# Recognizing a Helical Face: Substitutions in a Minibinder for a Relaxase Domain

The surface covered here is mostly helical. One long target helix supplies much of it, offering a nonpolar strip flanked by acidic, basic and polar side chains, and an acidic patch from a neighboring helix extends it. The target is a relaxase/mobilization nuclease domain-containing protein from Lactobacillales, possibly one domain of a larger protein. The binder is a 72-residue minibinder with three helices. Its structures and its binding effects alike are calculated; none has been measured.

Target sequence: PTWKDQIRQAVDHTMQNPLIRDFQAFQADLKQQAVKVWERGKHLTYQLLGTNYKSRGTKLGLDYEKETIFNELASRQTQARINQQPVRTINATIDPAQSNPGRTPKLPGHSDSTASHS

Starting binder sequence: QLKHFSEESKKIFKFYLKEFIKIYKKNNGKDFEKIKKEFKKRYGKDFEDASEQILDWMLENFYRKAKKELKQ

Structure prediction before any mutation:
Amino acid sequence: PTWKDQIRQAVDHTMQNPLIRDFQAFQADLKQQAVKVWERGKHLTYQLLGTNYKSRGTKLGLDYEKETIFNELASRQTQARINQQPVRTINATIDPAQSNPGRTPKLPGHSDSTASHS
Amino acid sequence: QLKHFSEESKKIFKFYLKEFIKIYKKNNGKDFEKIKKEFKKRYGKDFEDASEQILDWMLENFYRKAKKELKQ
């Protein structure tokens, strides 16, 4: 296994723990696995501690990019708050029409709707 | 594959991105700080206090995506 594979394995392990919900927790858990991570602009940089081996997340793959990690962590924050609500509803998040499988609205064919891009 | 951005998280991301784009369009894509403040006023309580860093990054990411999506 390469040194990049060692970093990938550490990040994979950390992200399997759903209690990792912010960057500080992400950093701390990786540190337990001898991996340092820090932000450099729009990138994350990972380093095996005790070595000069470091790599941007983009060089490790899409799963290790700042965008992927931070999107997941942000979503975990909202999931934690949803799970703490007594009624278990996301009034600002869920459209009642969309939460019912038999009530999916059809999109209008006019330019007023948001067009999807792929 | 994206094993670190779950399908559940994608659904949540997609909802907030759609809400951000509505605010973005309302402001004609101008003044990111105003758009950010308006989003935080409506949805800031949906996020934990733990990381203003993550929320700010997410909104910058949303702004880039909105610009890219609506340029065409």

In the starting model, the binder's N-terminal loop runs along the target's acidic patch. Lys3 forms a salt bridge with target Asp12, and Phe5 packs against target Asn71 and Glu72. Helix 1 follows the polar side of the long target helix, near Ser75, Thr78 and Gln79. Helix 3 lies over its nonpolar strip, with Ile54 on target Phe70, Leu73 and Ala74, and Trp57 on Lys66, Glu67, Phe70 and Asn71. Each variant below carries one substitution and is compared with the incumbent, the best design so far.

## S6G

Ser6 sits in the N-terminal loop, where its backbone hydrogen-bonds to target Glu72. The substitution removes its small hydroxyl side chain. The variant is predicted to be deleterious, and the incumbent stays. The model does not settle the new residue's placement, so its contacts cannot be compared. Glycine's extra flexibility may leave this loop less well ordered.

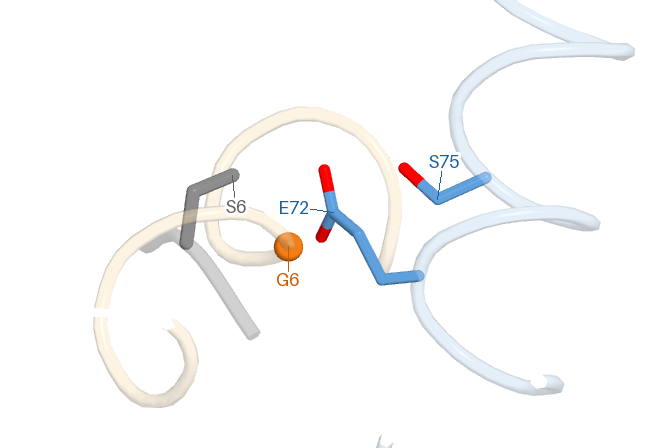
S6G in close-up, with target Glu72 and Ser75 in blue, the old side chain in gray and the new residue in orange. Here and below, any dashes link polar atoms that lie close in one sampled model; the discussion ignores those that don't recur across predictions.

## K3D

Lys3, in the same loop, forms a salt bridge with target Asp12, while its backbone hydrogen-bonds to Asp63 and its side chain packs there. Aspartate reverses the charge. This variant is expected to be a weaker binder than the incumbent, which is kept. Its interface is modelled too uncertainly to list new contacts, but losing a positive charge between two target aspartates is a plausible cause.

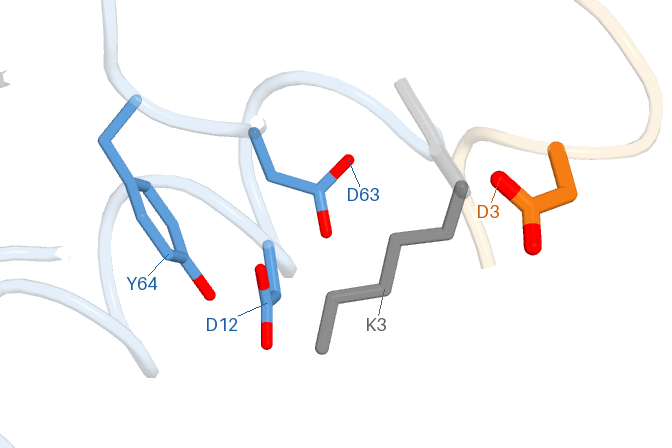
K3D laid onto the earlier design's pose, near target Asp12, Asp63 and Tyr64.

## F5I

Phe5 packs its ring against target Asn71 and Glu72. Isoleucine is also nonpolar but has no ring. The substitution is predicted to destabilize the complex, so Phe5 remains. Where the isoleucine would rest is unclear in the model; the loss of the flat aromatic surface may be what matters.

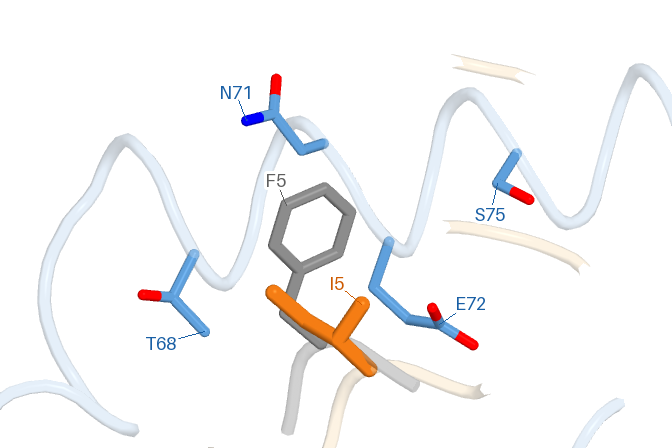
F5I in close-up, with target Thr68, Asn71, Glu72 and Ser75.

## I54A

Ile54, on helix 3, packs against target Phe70, Leu73 and Ala74, in the nonpolar strip. Alanine keeps the nonpolar character but cuts the side chain to a single methyl group. The variant is predicted to be deleterious and is set aside. No reliable contacts emerge for Ala54. The strip may depend on the particular size and shape of isoleucine, and alanine is much smaller.

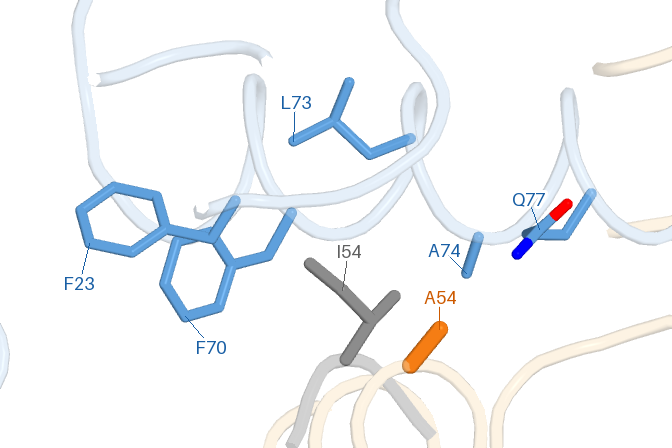
I54A in close-up, with target Phe23, Phe70, Leu73, Ala74 and Gln77.

## F5Y

This substitution returns to Phe5 and its packing on target Asn71 and Glu72, keeping the ring and adding a hydroxyl group. The predicted effect is neutral, and the incumbent is retained. In a slightly shifted pose, Tyr5 still packs on Asn71 but no longer on Glu72. The preserved aromatic ring probably explains why this variant is tolerated better than F5I.

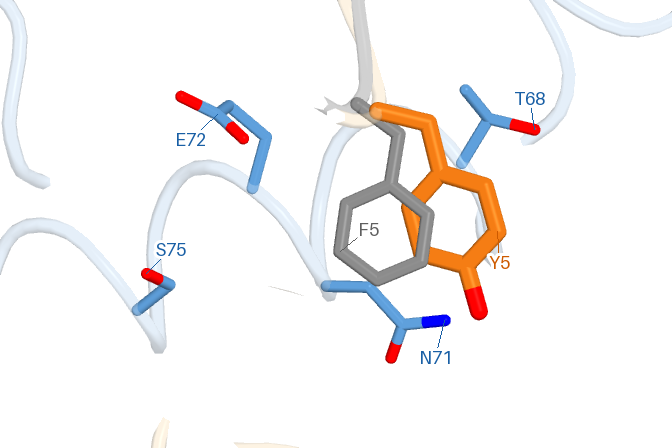
F5Y in close-up, with target Thr68, Asn71, Glu72 and Ser75.

## M58R

Met58, on helix 3, makes only light contact with target Ala74. Arginine is longer and positively charged. The variant is expected to be a weaker binder, and Met58 stays. The model leaves the position of Arg58 unresolved. One possibility is that this spot suits methionine's long, flexible and uncharged side chain.

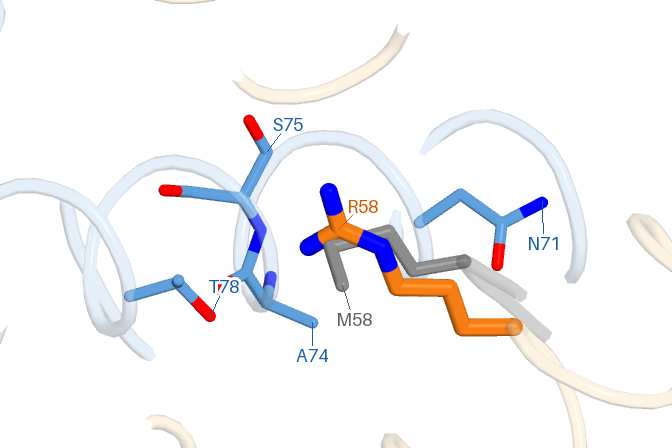
M58R in close-up, with target Asn71, Ala74, Ser75 and Thr78.

## I54L

Ile54 is again the residue replaced, with its packing on target Phe70, Leu73 and Ala74. Leucine has the same number of carbons, branched at a different point. The substitution is predicted to destabilize the complex, and isoleucine is kept. Contacts for Leu54 are too uncertain to describe. Since size is essentially unchanged, side-chain shape may be what counts.

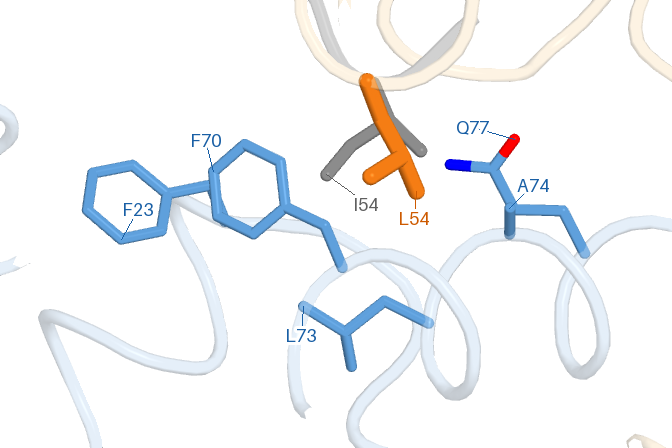
I54L laid onto the earlier design's pose, near target Phe23, Phe70, Leu73, Ala74 and Gln77.

## N61Q

Asn61, further along helix 3, lightly touches target Glu67 and Asn71. Glutamine keeps the amide and lengthens the side chain by one carbon. This variant is predicted to be beneficial and becomes the incumbent, so Gln61 is carried forward. The pose shifts, yet Gln61 itself has no steady contact with the target. The contacts therefore do not explain the gain.

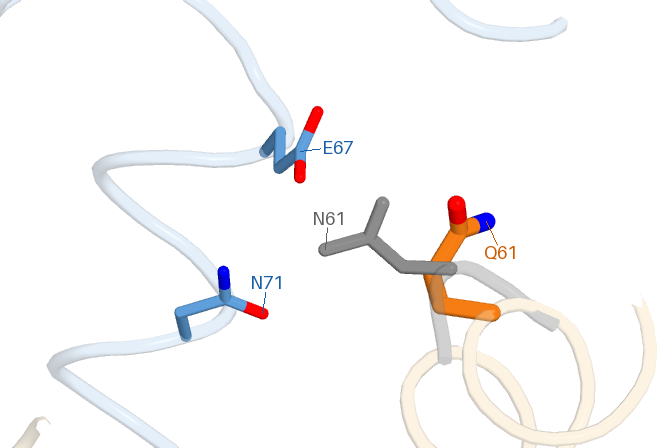
N61Q in close-up, with target Glu67 and Asn71.

## K22W

Lys22, on helix 1, lightly touches target Thr114 in the C-terminal tail. Tryptophan replaces a flexible, charged chain with a bulky aromatic one. The variant is expected to be a much weaker binder, and the incumbent keeps Lys22. No dependable placement is available for Trp22. Its bulk may be hard to accommodate here, though the contacts offer no direct evidence.

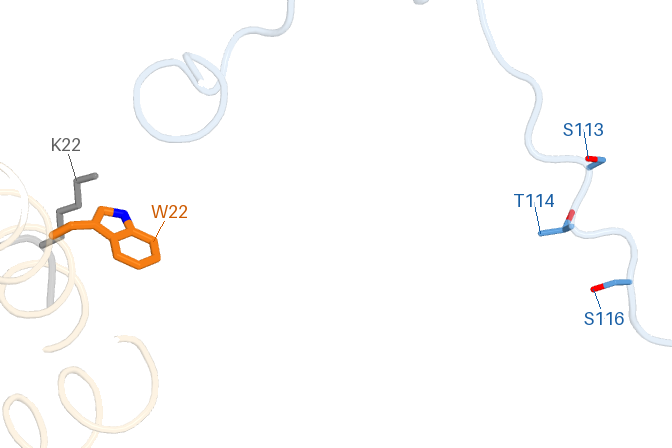
K22W in close-up, with target Ser113, Thr114 and Ser116.

## E8R

Glu8, on helix 1, lies close to target Gln79 and Arg88 without firm contact. Arginine reverses its charge. The substitution is predicted to be strongly deleterious and is not adopted. The new interface is too poorly defined to compare contact by contact. The likely problem is the loss of a negative charge near the target's Arg88.

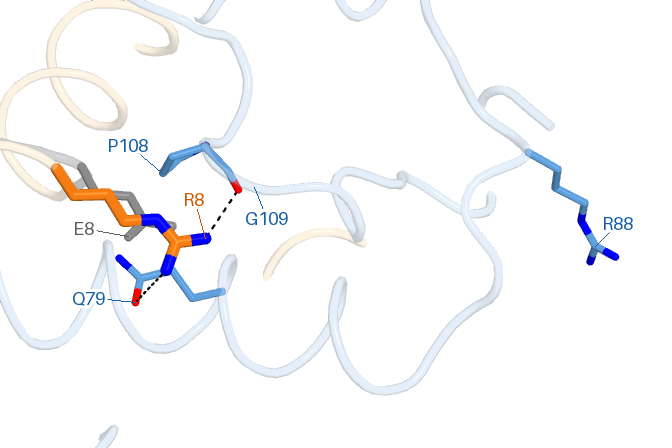
E8R in close-up, with target Gln79, Arg88, Pro108 and Gly109.

## E8A

The same Glu8, with its light contacts to target Gln79 and Arg88, is now replaced by a small, neutral residue. This variant, too, is expected to bind far more weakly than the incumbent, which is unchanged. Again the model gives no trustworthy contacts. Alanine adds no positive charge, so losing the negative one may be costly in itself.

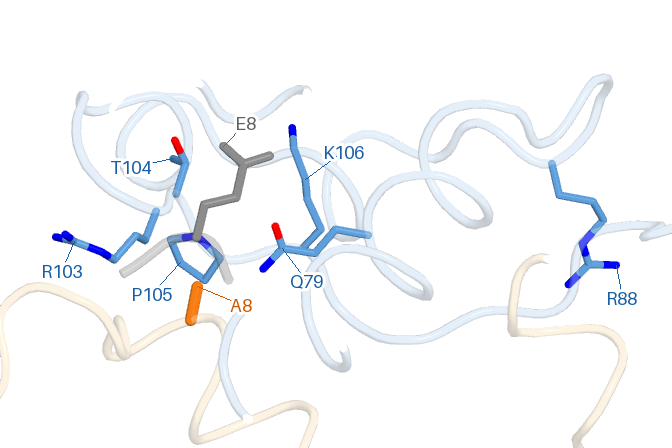
E8A in close-up, with target Gln79, Arg88, Arg103, Thr104, Pro105 and Lys106.

## W57F

Trp57, on helix 3, packs on target Lys66, Glu67, Phe70 and Asn71. Phenylalanine is a smaller aromatic residue without the indole nitrogen. The substitution is predicted to stabilize the complex, and Phe57 enters the incumbent. After a shift in pose, it still packs on Lys66, Glu67 and Phe70, but not on Asn71. Elsewhere, Gln61 now packs on Glu67 and Ile12 on Ser75, while Ser9 exchanges a side-chain hydrogen bond to Ser75 for a backbone one. A compact, nonpolar ring may simply fit this surface better.

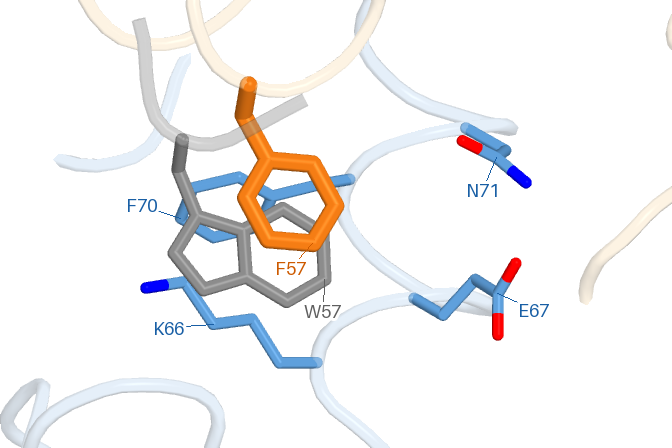
W57F in close-up, with target Lys66, Glu67, Phe70 and Asn71.

## D46F

Asp46, on the short helix 2, lightly touches target Gln77, Thr78 and Arg81. Phenylalanine trades its negative charge for a large nonpolar ring. The variant is expected to be a much stronger binder, and it becomes the incumbent. Phe46 packs on Thr78 and Arg81. The pose also shifts, with Tyr16 gaining a hydrogen bond to Thr78 and the backbone of Glu48 one to Gln77. The ring's larger contact surface is a reasonable explanation.

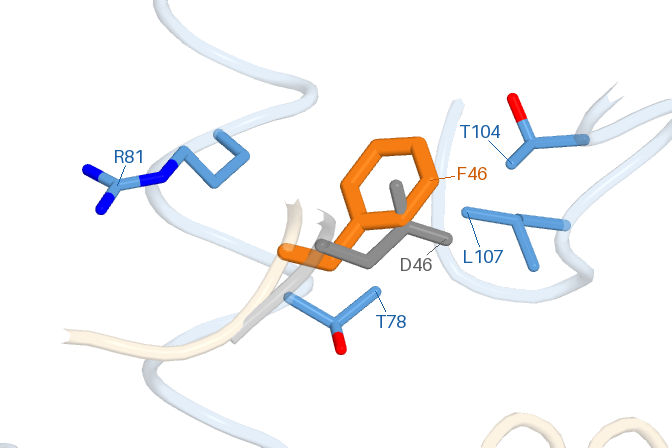
D46F, with the old binder laid onto the new pose, near target Thr78, Arg81, Thr104 and Leu107.

## M58L

Met58 still rests lightly against target Ala74. Leucine is nonpolar too, but shorter and branched. The substitution is predicted to be strongly deleterious, and methionine remains. Leu58 lightly touches Asn71 and Ala74. Lys65 gains a salt bridge with Glu67 and Arg64 packs on Lys42, but the backbone hydrogen bonds from Ser6 to Glu72 and from Lys45 to Arg81 disappear, as does Gln61's packing on Glu67. As with M58R, methionine's long, uncharged chain may be hard to replace.

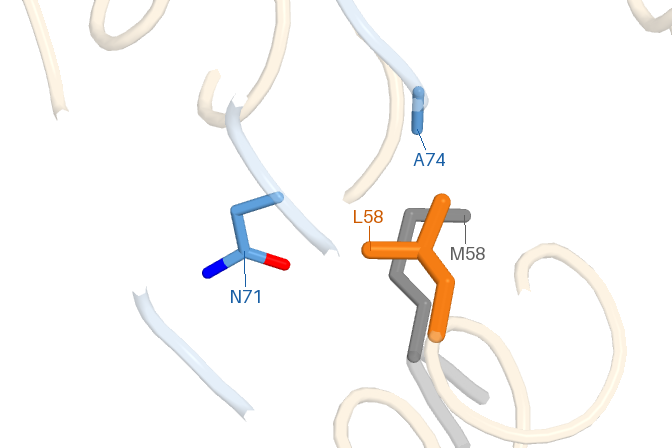
M58L in close-up, with target Asn71 and Ala74.

## N27Y

Asn27, on helix 1, has no steady contact with the target. Tyrosine is larger and aromatic. The variant is expected to be a weaker binder than the incumbent, which is kept. Tyr27 makes no steady contact either, but the pose shifts and Ser9 loses its hydrogen bond to target Gln79. How a change at this distance causes that is not evident from the contacts.

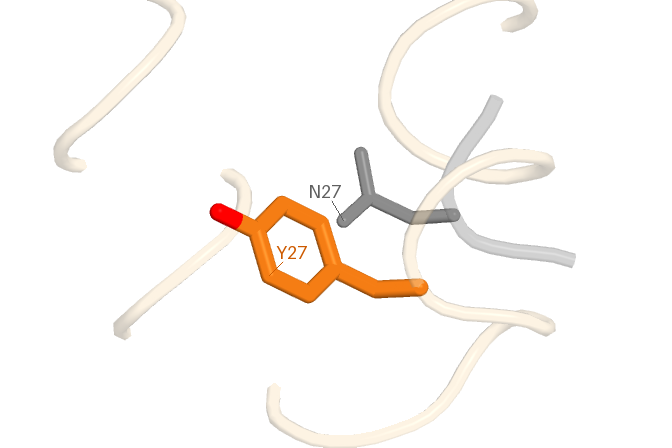
N27Y in close-up, with no target residue near enough to be drawn.

## D49E

Asp49, in the loop before helix 3, also lacks steady target contact. Glutamate retains the negative charge on a side chain one carbon longer. The substitution is predicted to be beneficial, and Glu49 is carried forward in the new incumbent. It gains no steady contact of its own, and the interface offers no explanation for the improvement.

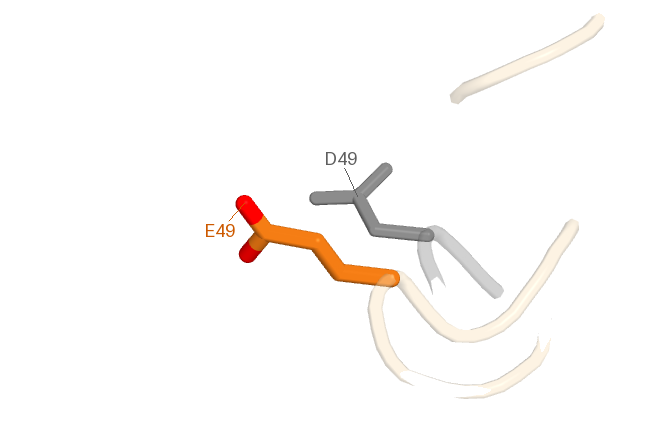
D49E in close-up, with no target residue near enough to be drawn.

## K3L

In the incumbent, Lys3 forms its salt bridge with target Asp12, hydrogen-bonds to Tyr64, and meets Asp63 through packing and a backbone hydrogen bond. Leucine has no charge. The variant is predicted to destabilize the complex severely, so Lys3 stays. Leu3 packs on target Met15 instead. The pose shifts, His4 loses its contacts with Asp12 but packs on Thr68, and Leu2 no longer packs on Leu62. Like K3D, this substitution removes the positive charge that suits the acidic patch.

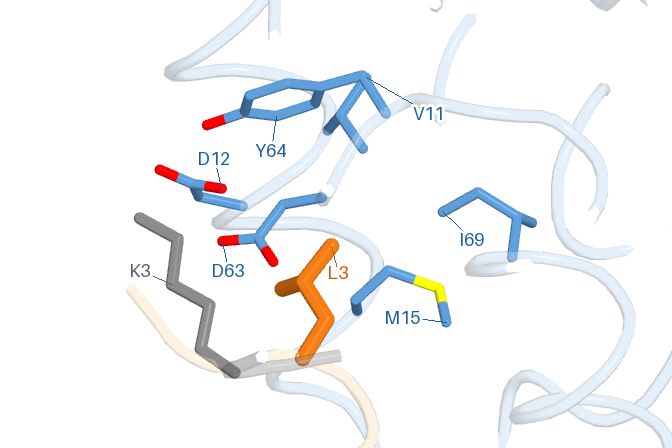
K3L in close-up, with target Val11, Asp12, Met15, Asp63, Tyr64 and Ile69.

## F57Y

Phe57 packs on target Lys66, Glu67 and Phe70. Tyrosine keeps the ring and adds a hydroxyl group. This variant is expected to be a far weaker binder, and the incumbent holds. Tyr57 preserves all three packing contacts and even gains a hydrogen bond to the backbone of Glu67. However, Phe46 loses its backbone hydrogen bond with Thr78, and Gln61 loses its contacts with Glu67 and Asn71. The added polar group may disturb a fit that suits a plain ring.

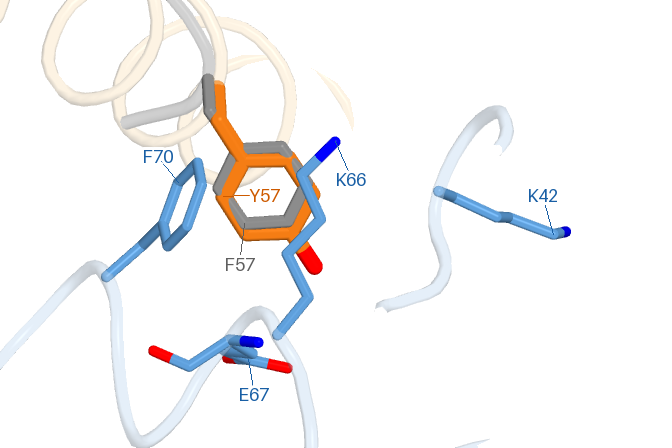
F57Y in close-up, with target Lys42, Lys66, Glu67 and Phe70.

## F46Q

Phe46 packs on target Thr78 and Arg81 and shares a backbone-to-backbone hydrogen bond with Thr78. Glutamine is polar and lacks the ring. The substitution is predicted to be highly deleterious, and Phe46 is retained. Gln46 only lightly touches Gln77, Thr78 and Arg81. With the pose shifted, Phe47 packs on Thr78, but Ile12 and Tyr16 lose their contacts there. Loss of the nonpolar aromatic surface is the likely cause.

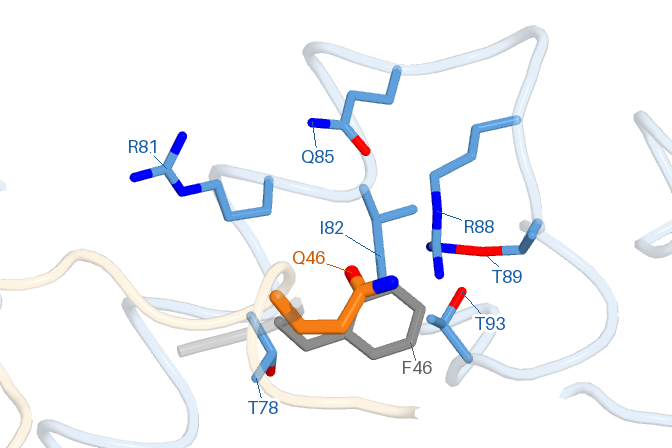
F46Q in close-up, with target Thr78, Arg81, Ile82, Gln85, Arg88, Thr89 and Thr93.

## The final design

The overall best design carries N61Q + W57F + D46F + D49E and is expected to be a much stronger binder than the starting design.

Final binder sequence: QLKHFSEESKKIFKFYLKEFIKIYKKNNGKDFEKIKKEFKKRYGKFFEEASEQILDFMLEQFYRKAKKELKQ

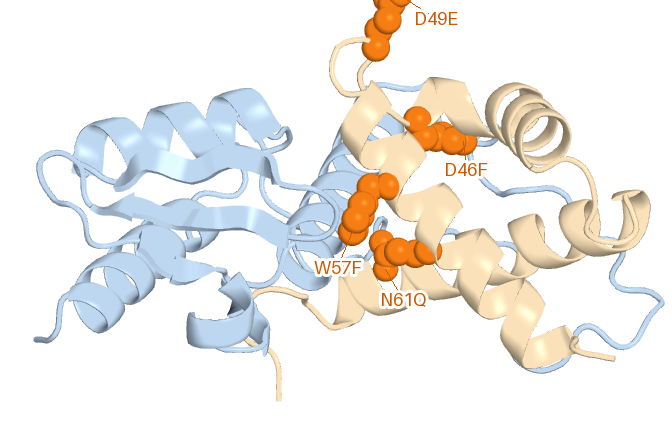
The whole final complex, with the target in pale blue, the binder in pale orange and the side chains that differ from the start as orange spheres.

## What this target wants from a binder

The predictions favor a binder that matches each part of this surface with a different chemistry. Against the acidic patch around target Asp12 and Asp63, position 3 calls for a positively charged side chain: both the acidic and the nonpolar replacement for lysine are predicted to be harmful. Position 8, near target Arg88, favors a negative charge, since neither arginine nor alanine is an adequate substitute for glutamate.

Along the long target helix, aromatic and nonpolar residues do much of the work. Position 5 favors a ring, either phenylalanine or tyrosine. Position 46 favors phenylalanine over both aspartate and glutamine, over target Thr78 and Arg81. Position 57 is more selective: phenylalanine is preferred to the larger tryptophan and to the more polar tyrosine, even though tyrosine gains a hydrogen bond. An extra contact does not guarantee a better complex.

Shape matters as well. Position 54 favors isoleucine over alanine and leucine, and position 58 favors methionine over arginine and leucine, despite its light contact. The predictions also advise against glycine at position 6 and against bulky aromatic residues at positions 22 and 27, although each of these rests on a single substitution.

Glutamine at position 61 and glutamate at position 49 are both favored, but their direct contacts do not show why. They are better treated as useful observations about this binder than as general rules for the target.